Antibody Fv substitutions against a DUF306 domain-containing protein from Usitatibacter rugosus

Target sequence: MPEPVTLAGTGWTVPGAANPGAAARLEFSTTGRVTGFTGCNMLTGSYTYDGDRLEVAAATTKRACLGAGNEAEALMLAILAGRPRAAISGNKLILTTPDGKRLELDRN

Starting heavy (HC) and light (LC) chains, each numbered sequentially: VH: QVQLVQSGAEVRKPGASVTVSCKTSGYTFTDYFVVWVRQAPGQGLEWMGVINPDDGETYFAQKFKGRVTLTRDTSTSTVFMELSSLRSDDTAIYYCARANTDEDTDYITKYLDFWGQGTLVTVSS VL: DIVMTQSPLSLPVTPGEAASISCRSSQSLLLLNGKSLLDWYLQKPGQSPQLLIYLASIRYTGVPHRFSGSGSGTEFTLKISRVEAEDVGVYYCMQSLFGPTFGQGTKVEIK

Folding the sequences together gives this model.
């Protein structure tokens, strides 16, 4: 039987950053808190996952970026705002919004 | 009293380069991004690129990568846009505009609240 | 790229009449704070563009209250409650979530 997707207690990193400190990342606590780094700003807030859609309510720090950091941030924030479906396959988390935005992350 | 004042009209032949300057005043130059937008005759607005005057970092629309260079001089609060390898379809009015990136508006808001007067660049053989 | 589609492209109006311009985005512009990264600009004849509305619905300082913006995600509307002669020009929506792009423009003119 397919295993249910479990986000609680997991951490994930977007591959391809120039160095580990620049990598966008998300951590989902067992208590409904989400923390992370967008590629530009620190992110903190709450999440719920009903087995179908991820709901995030979060704020970021307010550093302005251009280039890769801005592109990573725009994608992550748009994905999280879009109530994405979550799929886990091995060490990959794939977040997909109804309008087709897709973000792939590696398990920490 | 925020102002962006651009350099005057330019005429060039195909294959040449042009530089348009944008001198800012009335605000702290390094606190806001500067965006370049162009408009060909009778056409709509086209976003070209952006510079962070604080560190000189830039980002360009894919169409313009490799042909547009944005630089700044913090001592004169001036941004420069250079467009190279000019073609006749580069004939347009080029605008600089201040992008608002400050905390009072939003995380990644980049709305263009003050615009220069525009610089006509004509490319003809 | 995110494609921004405006309709109508030409909008003749009688002074005092209401006007409505729509803008559709090929992708959602929604942010985590519930706002959408959609701006409206007006370019009057012979002038530089000027900002009217940002974050879909926030009126920029000094913009008359007859201008209002609404919508979220992919569908947006600019309304002018009573068009005045000074409102003629071309209206553009712009998204700034990803590599920024403008709509084609809507020319508002007095008939």

None of these binders was made or assayed, and all structures and binding effects are predictions.

Trial 1. HC Ile108→Leu, in CDR-H3, was predicted to be helpful, and the variant became the working design. Both isomers lay against target Glu73. Elsewhere, HC Tyr107 gained a hydrogen bond to target Thr60 and LC Leu97 met target Ala74, so moving the side-chain branch outward may have helped neighboring residues settle.

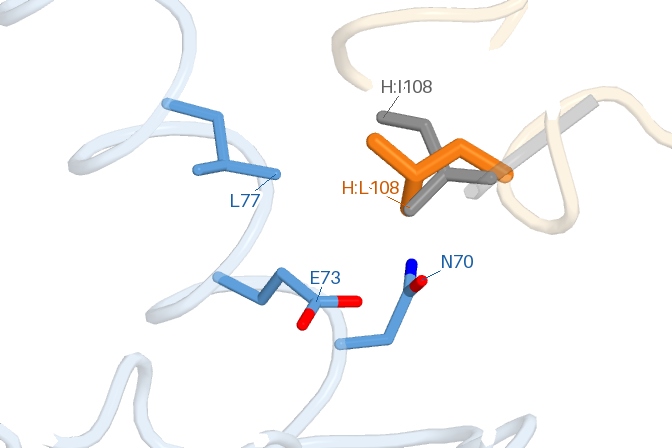
HC Ile108→Leu near target Asn70, Glu73 and Leu77, with the old side chain gray, the new one orange and target residues blue. Dashes in these pictures mark polar contacts in a single prediction; the description keeps to bonds found in a majority of the models.

Trial 2. LC Leu32→Met, in CDR-L1, was expected to hurt badly. Methionine kept leucine's contacts with target Val56 and Leu80 and added Ala58, Leu77 and Ala81, but both contacts gained in trial 1 disappeared. The longer side chain may have covered more of this nonpolar patch at the expense of the fit elsewhere.

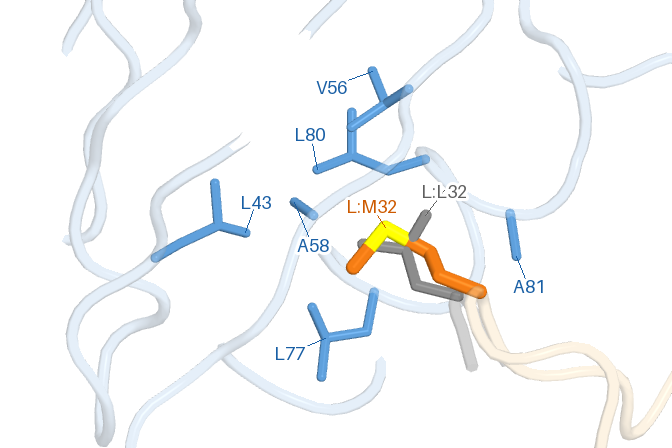
LC Leu32→Met among target Leu43, Val56, Ala58, Leu77, Leu80 and Ala81.

Trial 3. The calculation strongly disfavored LC Leu97→Phe, in CDR-L3. The ring extended leucine's contact with target Ala74 to Ala78. However, LC Ser28 and Phe98 both lost target Lys101, and HC Tyr107 lost its bond to target Thr60, suggesting that the surrounding loops, as they then stood, accommodated the extra bulk poorly.

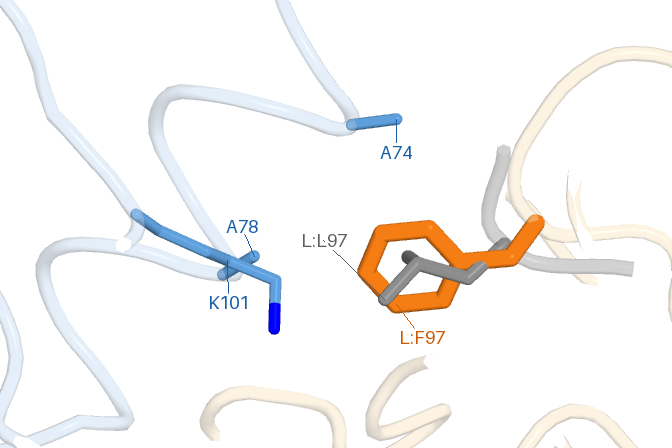
LC Leu97→Phe with target Ala74, Ala78 and Lys101.

Trial 4. HC Phe33→Leu, in CDR-H1, was predicted to be harmful. Either side chain rested against target Leu66, and no other contact changed. The smaller leucine may have buried less surface, but the contacts alone did not explain the result.

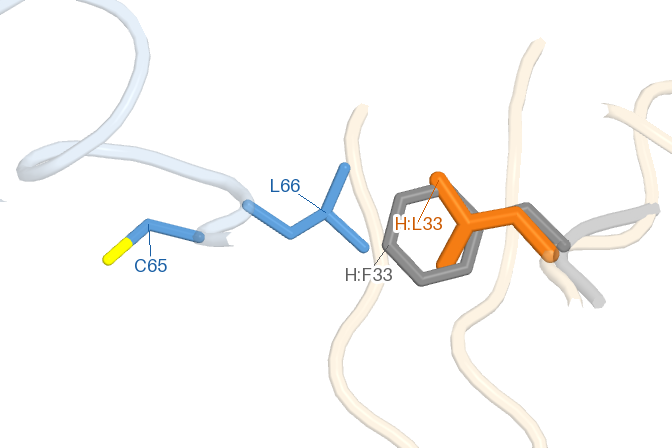
HC Phe33→Leu beside target Cys65 and Leu66.

Trial 5. HC Glu103→Leu, in CDR-H3, was expected to hurt considerably. The glutamate had no stable partner on the target, and leucine only grazed target Lys62. HC Tyr107 lost target Thr60 and Glu73, while LC Leu97 lost target Ala74. An acidic residue plausibly suited the basic Lys62–Arg63 stretch of the target better than a hydrophobic one.

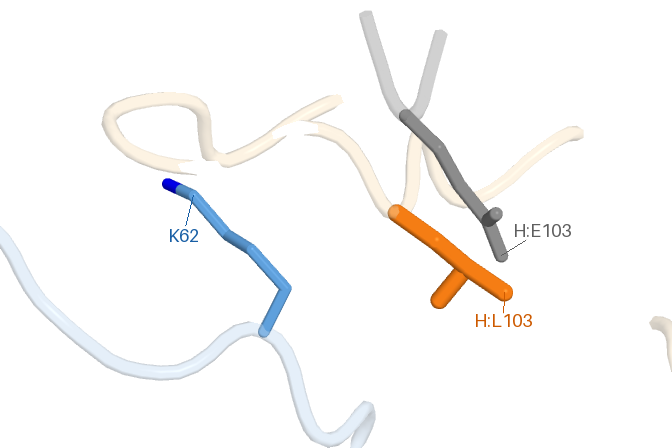
HC Glu103→Leu near target Lys62.

Trial 6. LC Leu32→Pro was strongly favored by the calculation and was carried into the working design. Leucine had reached target Val56 and Leu80; proline instead sat against Ala58, Leu77 and Ala81 and formed a main-chain hydrogen bond with Ala58. Proline has no amide hydrogen, so its carbonyl must have been the acceptor, and its compact, rigid ring probably helped present that group to the target strand. HC Phe33 also gained target Ala64 and Cys65, although HC Tyr107 gave up target Thr60 and Lys62.

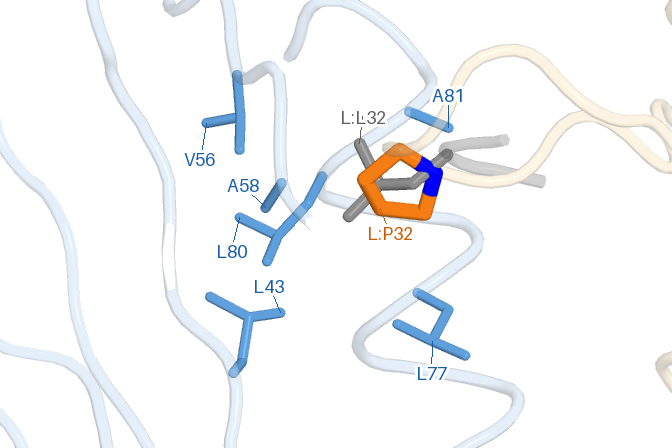
LC Leu32→Pro among target Leu43, Val56, Ala58, Leu77, Leu80 and Ala81.

Trial 7. HC Thr58→Ile, in CDR-H2, was predicted to be very harmful. Both residues merely brushed target Leu66, so the added hydrophobicity found little to cover. A contact between HC Glu103 and target Arg63 was lost, which hardly explained so large an effect.

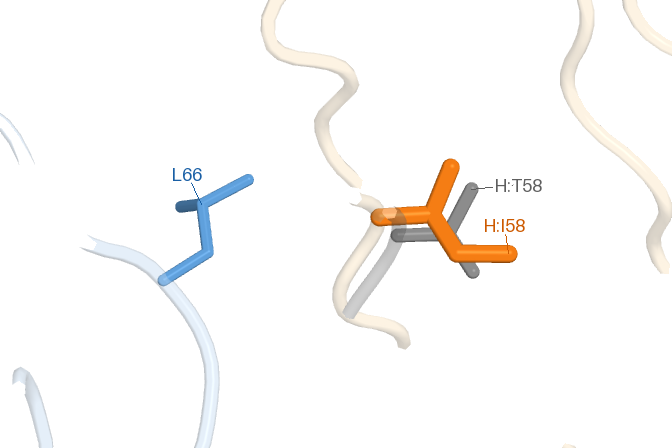
HC Thr58→Ile near target Leu66.

Trial 8. The calculation weighed heavily against HC Glu57→Phe, also in CDR-H2. Glutamate had lain along target Leu66, whereas the variant could not be placed reliably on the target. This loop may need a flexible, polar partner, able to meet its backbone as well as its leucine.

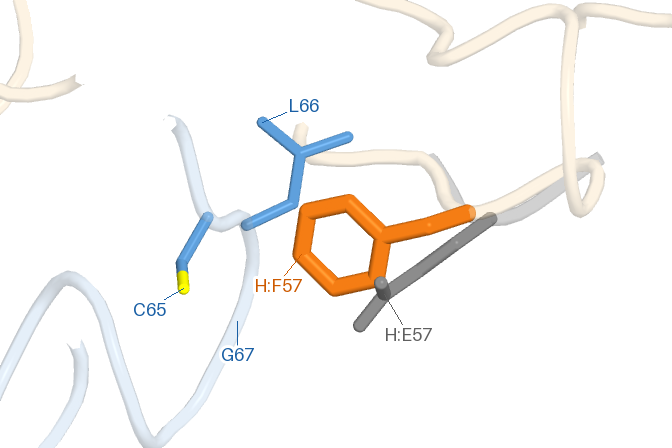
HC Glu57→Phe, overlaid on the working design's pose, with target Cys65, Leu66 and Gly67.

Trial 9. HC Val50→Ala / HC Thr101→Met / LC Leu31→Ile / LC Leu97→Asn was expected to hurt severely. The original residues had touched target Leu66, Ala64, Leu77 and Ala74, respectively, and the variant had no dependable binding position. Shrinking one nonpolar contact and making another polar could both have contributed, but no single substitution could be blamed.

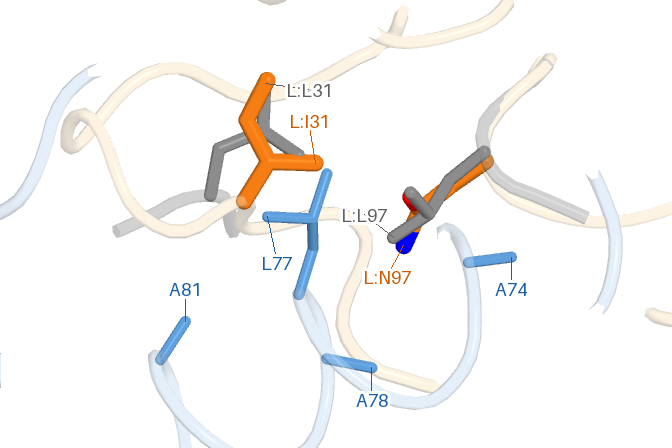
LC Leu97→Asn and LC Leu31→Ile, overlaid on the working design's pose, with target Ala74, Leu77, Ala78 and Ala81.

Trial 10. HC Phe33→Trp / HC Leu108→Ala / LC Leu30→Ile / LC Leu97→Asp was strongly disfavored by the calculation. These positions had covered target Ala64 through Leu66, Lys62, Ala81 and Ala74, respectively; afterward the arrangement of the complex was uncertain. Placing a charge against the nonpolar helix face was one possible cost among four simultaneous changes.

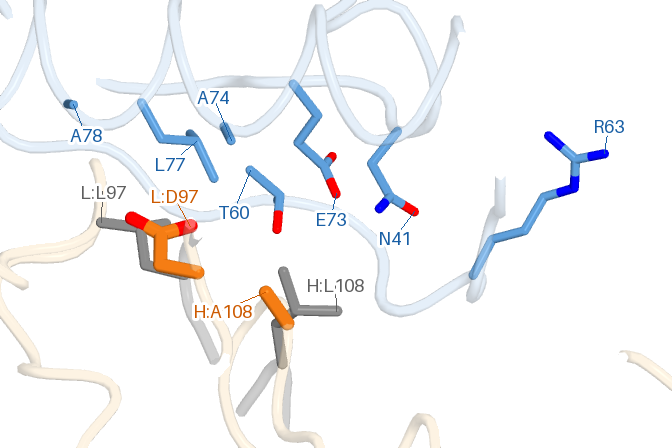
HC Leu108→Ala and LC Leu97→Asp, overlaid on the working design's pose, with target Asn41, Thr60, Arg63, Glu73, Ala74, Leu77 and Ala78.

Trial 11. LC Leu31→Ala, in CDR-L1, was predicted to do substantial harm. Leucine had contacted target Leu77, and truncating it was enough to leave the binding mode unresolved. Its bulk may have served both to cover the helix and to support the loop carrying LC Pro32.

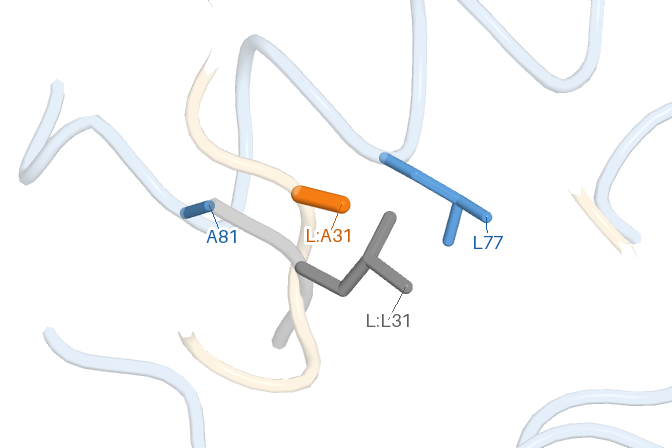
LC Leu31→Ala near target Leu77 and Ala81.

Trial 12. HC Phe33→Leu / HC Asn100→Ser / HC Tyr107→Phe / LC Leu97→Phe was expected to help, and all four substitutions entered the working design. HC Tyr107 had only skimmed target Lys62, but phenylalanine lay across Ala58, Ala59, Thr60 and Leu77, a largely nonpolar surface that may suit a ring without a hydroxyl. LC Phe97 spread from target Ala74 to Leu77 and Ala78. HC Leu33 retained only target Ala64, and HC position 100 had no lasting contact before or after. New hydrogen bonds joined HC Glu57 to the backbone of target Gly67 and the HC Asp102 backbone to target Lys62, while HC Lys110 lost its bond to target Asn70. The credit could not be divided. Two of these substitutions had been disfavored alone in trials 3 and 4, so either their effects depended on context or the others outweighed them.

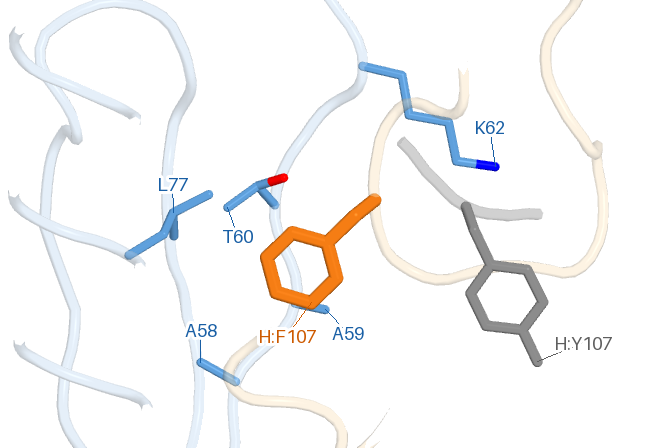
HC Tyr107→Phe with target Ala58, Ala59, Thr60, Lys62 and Leu77.

Trial 13. HC Leu33→Gly / HC Asp102→Glu / LC Leu31→Val / LC Phe97→Tyr was predicted to be highly harmful. In the working design, HC Leu33 had met target Ala64, HC Asp102 had bonded to target Lys62, and the two LC residues had faced the target helix around Leu77. No trustworthy complex emerged for the variant. Shortening LC Leu31 echoed trial 11, though any of the changes might have mattered.

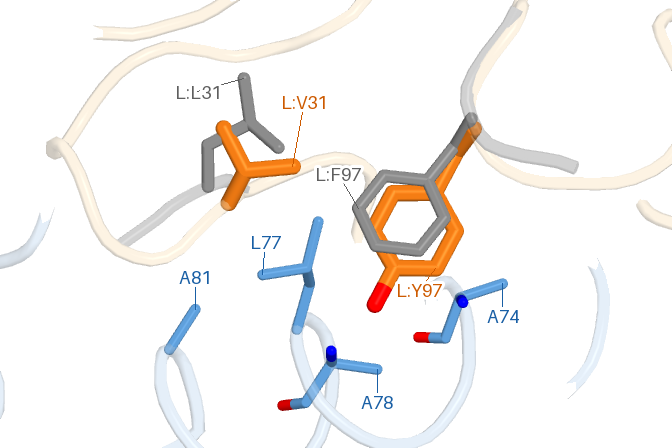
LC Phe97→Tyr and LC Leu31→Val, overlaid on the working design's pose, with target Ala74, Leu77, Ala78 and Ala81.

Trial 14. The calculation strongly disfavored HC Thr101→Ile / LC Pro32→Leu / LC Phe97→Leu / LC Phe98→Leu. The binder shifted, and LC Leu32 returned to target Val56 and Leu80 without the main-chain bond to Ala58, consistent with trial 6. Each ring in CDR-L3 had spanned three helix residues, whereas LC Leu97 kept only target Ala78 and LC Leu98 only target Ala74. HC position 101 remained peripheral, and both hydrogen bonds gained in trial 12 were lost. The individual costs could not be separated.

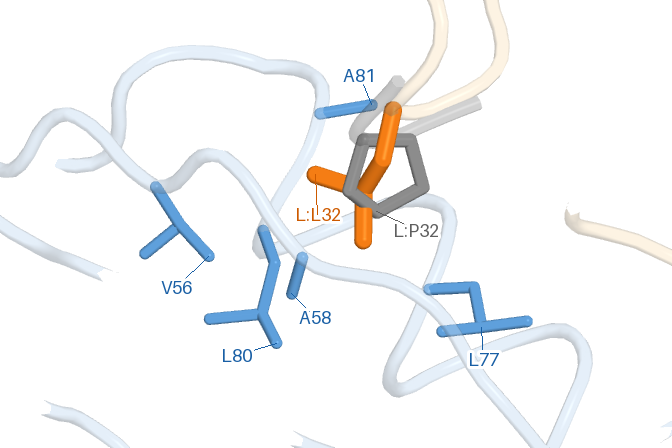
LC Pro32→Leu with target Val56, Ala58, Leu77, Leu80 and Ala81.

The best design came from trial 12 and was favored over the start by a wide margin, with a confidently modelled interface. It carried HC Phe33→Leu / Asn100→Ser / Tyr107→Phe / Ile108→Leu and LC Leu32→Pro / Leu97→Phe.

Final sequence: VH: QVQLVQSGAEVRKPGASVTVSCKTSGYTFTDYLVVWVRQAPGQGLEWMGVINPDDGETYFAQKFKGRVTLTRDTSTSTVFMELSSLRSDDTAIYYCARASTDEDTDFLTKYLDFWGQGTLVTVSS VL: DIVMTQSPLSLPVTPGEAASISCRSSQSLLLPNGKSLLDWYLQKPGQSPQLLIYLASIRYTGVPHRFSGSGSGTEFTLKISRVEAEDVGVYYCMQSFFGPTFGQGTKVEIK

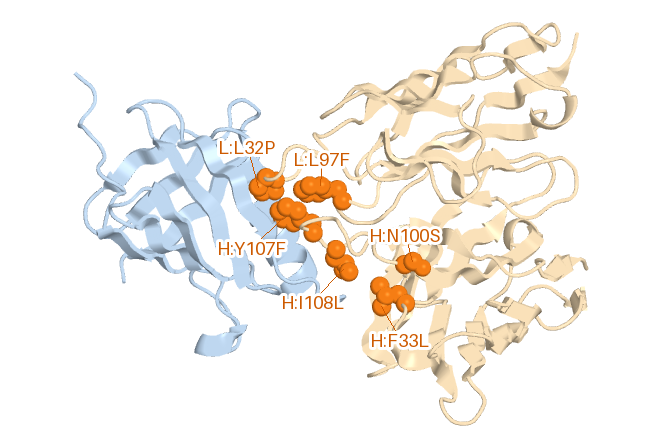
The final complex, with the target pale blue, the binder pale orange and side chains that differ from the start as orange spheres.

The predictions favored nonpolar coverage of the target helix at Ala74, Leu77, Ala78 and Ala81, supplied by LC Leu30, Leu31, Phe97 and Phe98, although Phe97 succeeded only in combination. The adjoining target strand, Ala58 to Thr60, was best met by compact LC Pro32 and aromatic HC Phe107, with main-chain hydrogen bonds from LC Pro32 and HC Asp106. The target loop called for mixed chemistry: backbone bonds from HC Asp102, Glu103 and Thr105 to Lys62, aliphatic contacts from HC Leu33 and Leu108 to Ala64, and HC Val50, Tyr59 and polar Glu57 around Leu66. The calculation discouraged longer side chains at LC 32, truncation of LC Leu31, and hydrophobic replacements for HC Glu57, Thr58 or Glu103. Polar groups at LC 97 also looked unpromising, but were tried only alongside other changes.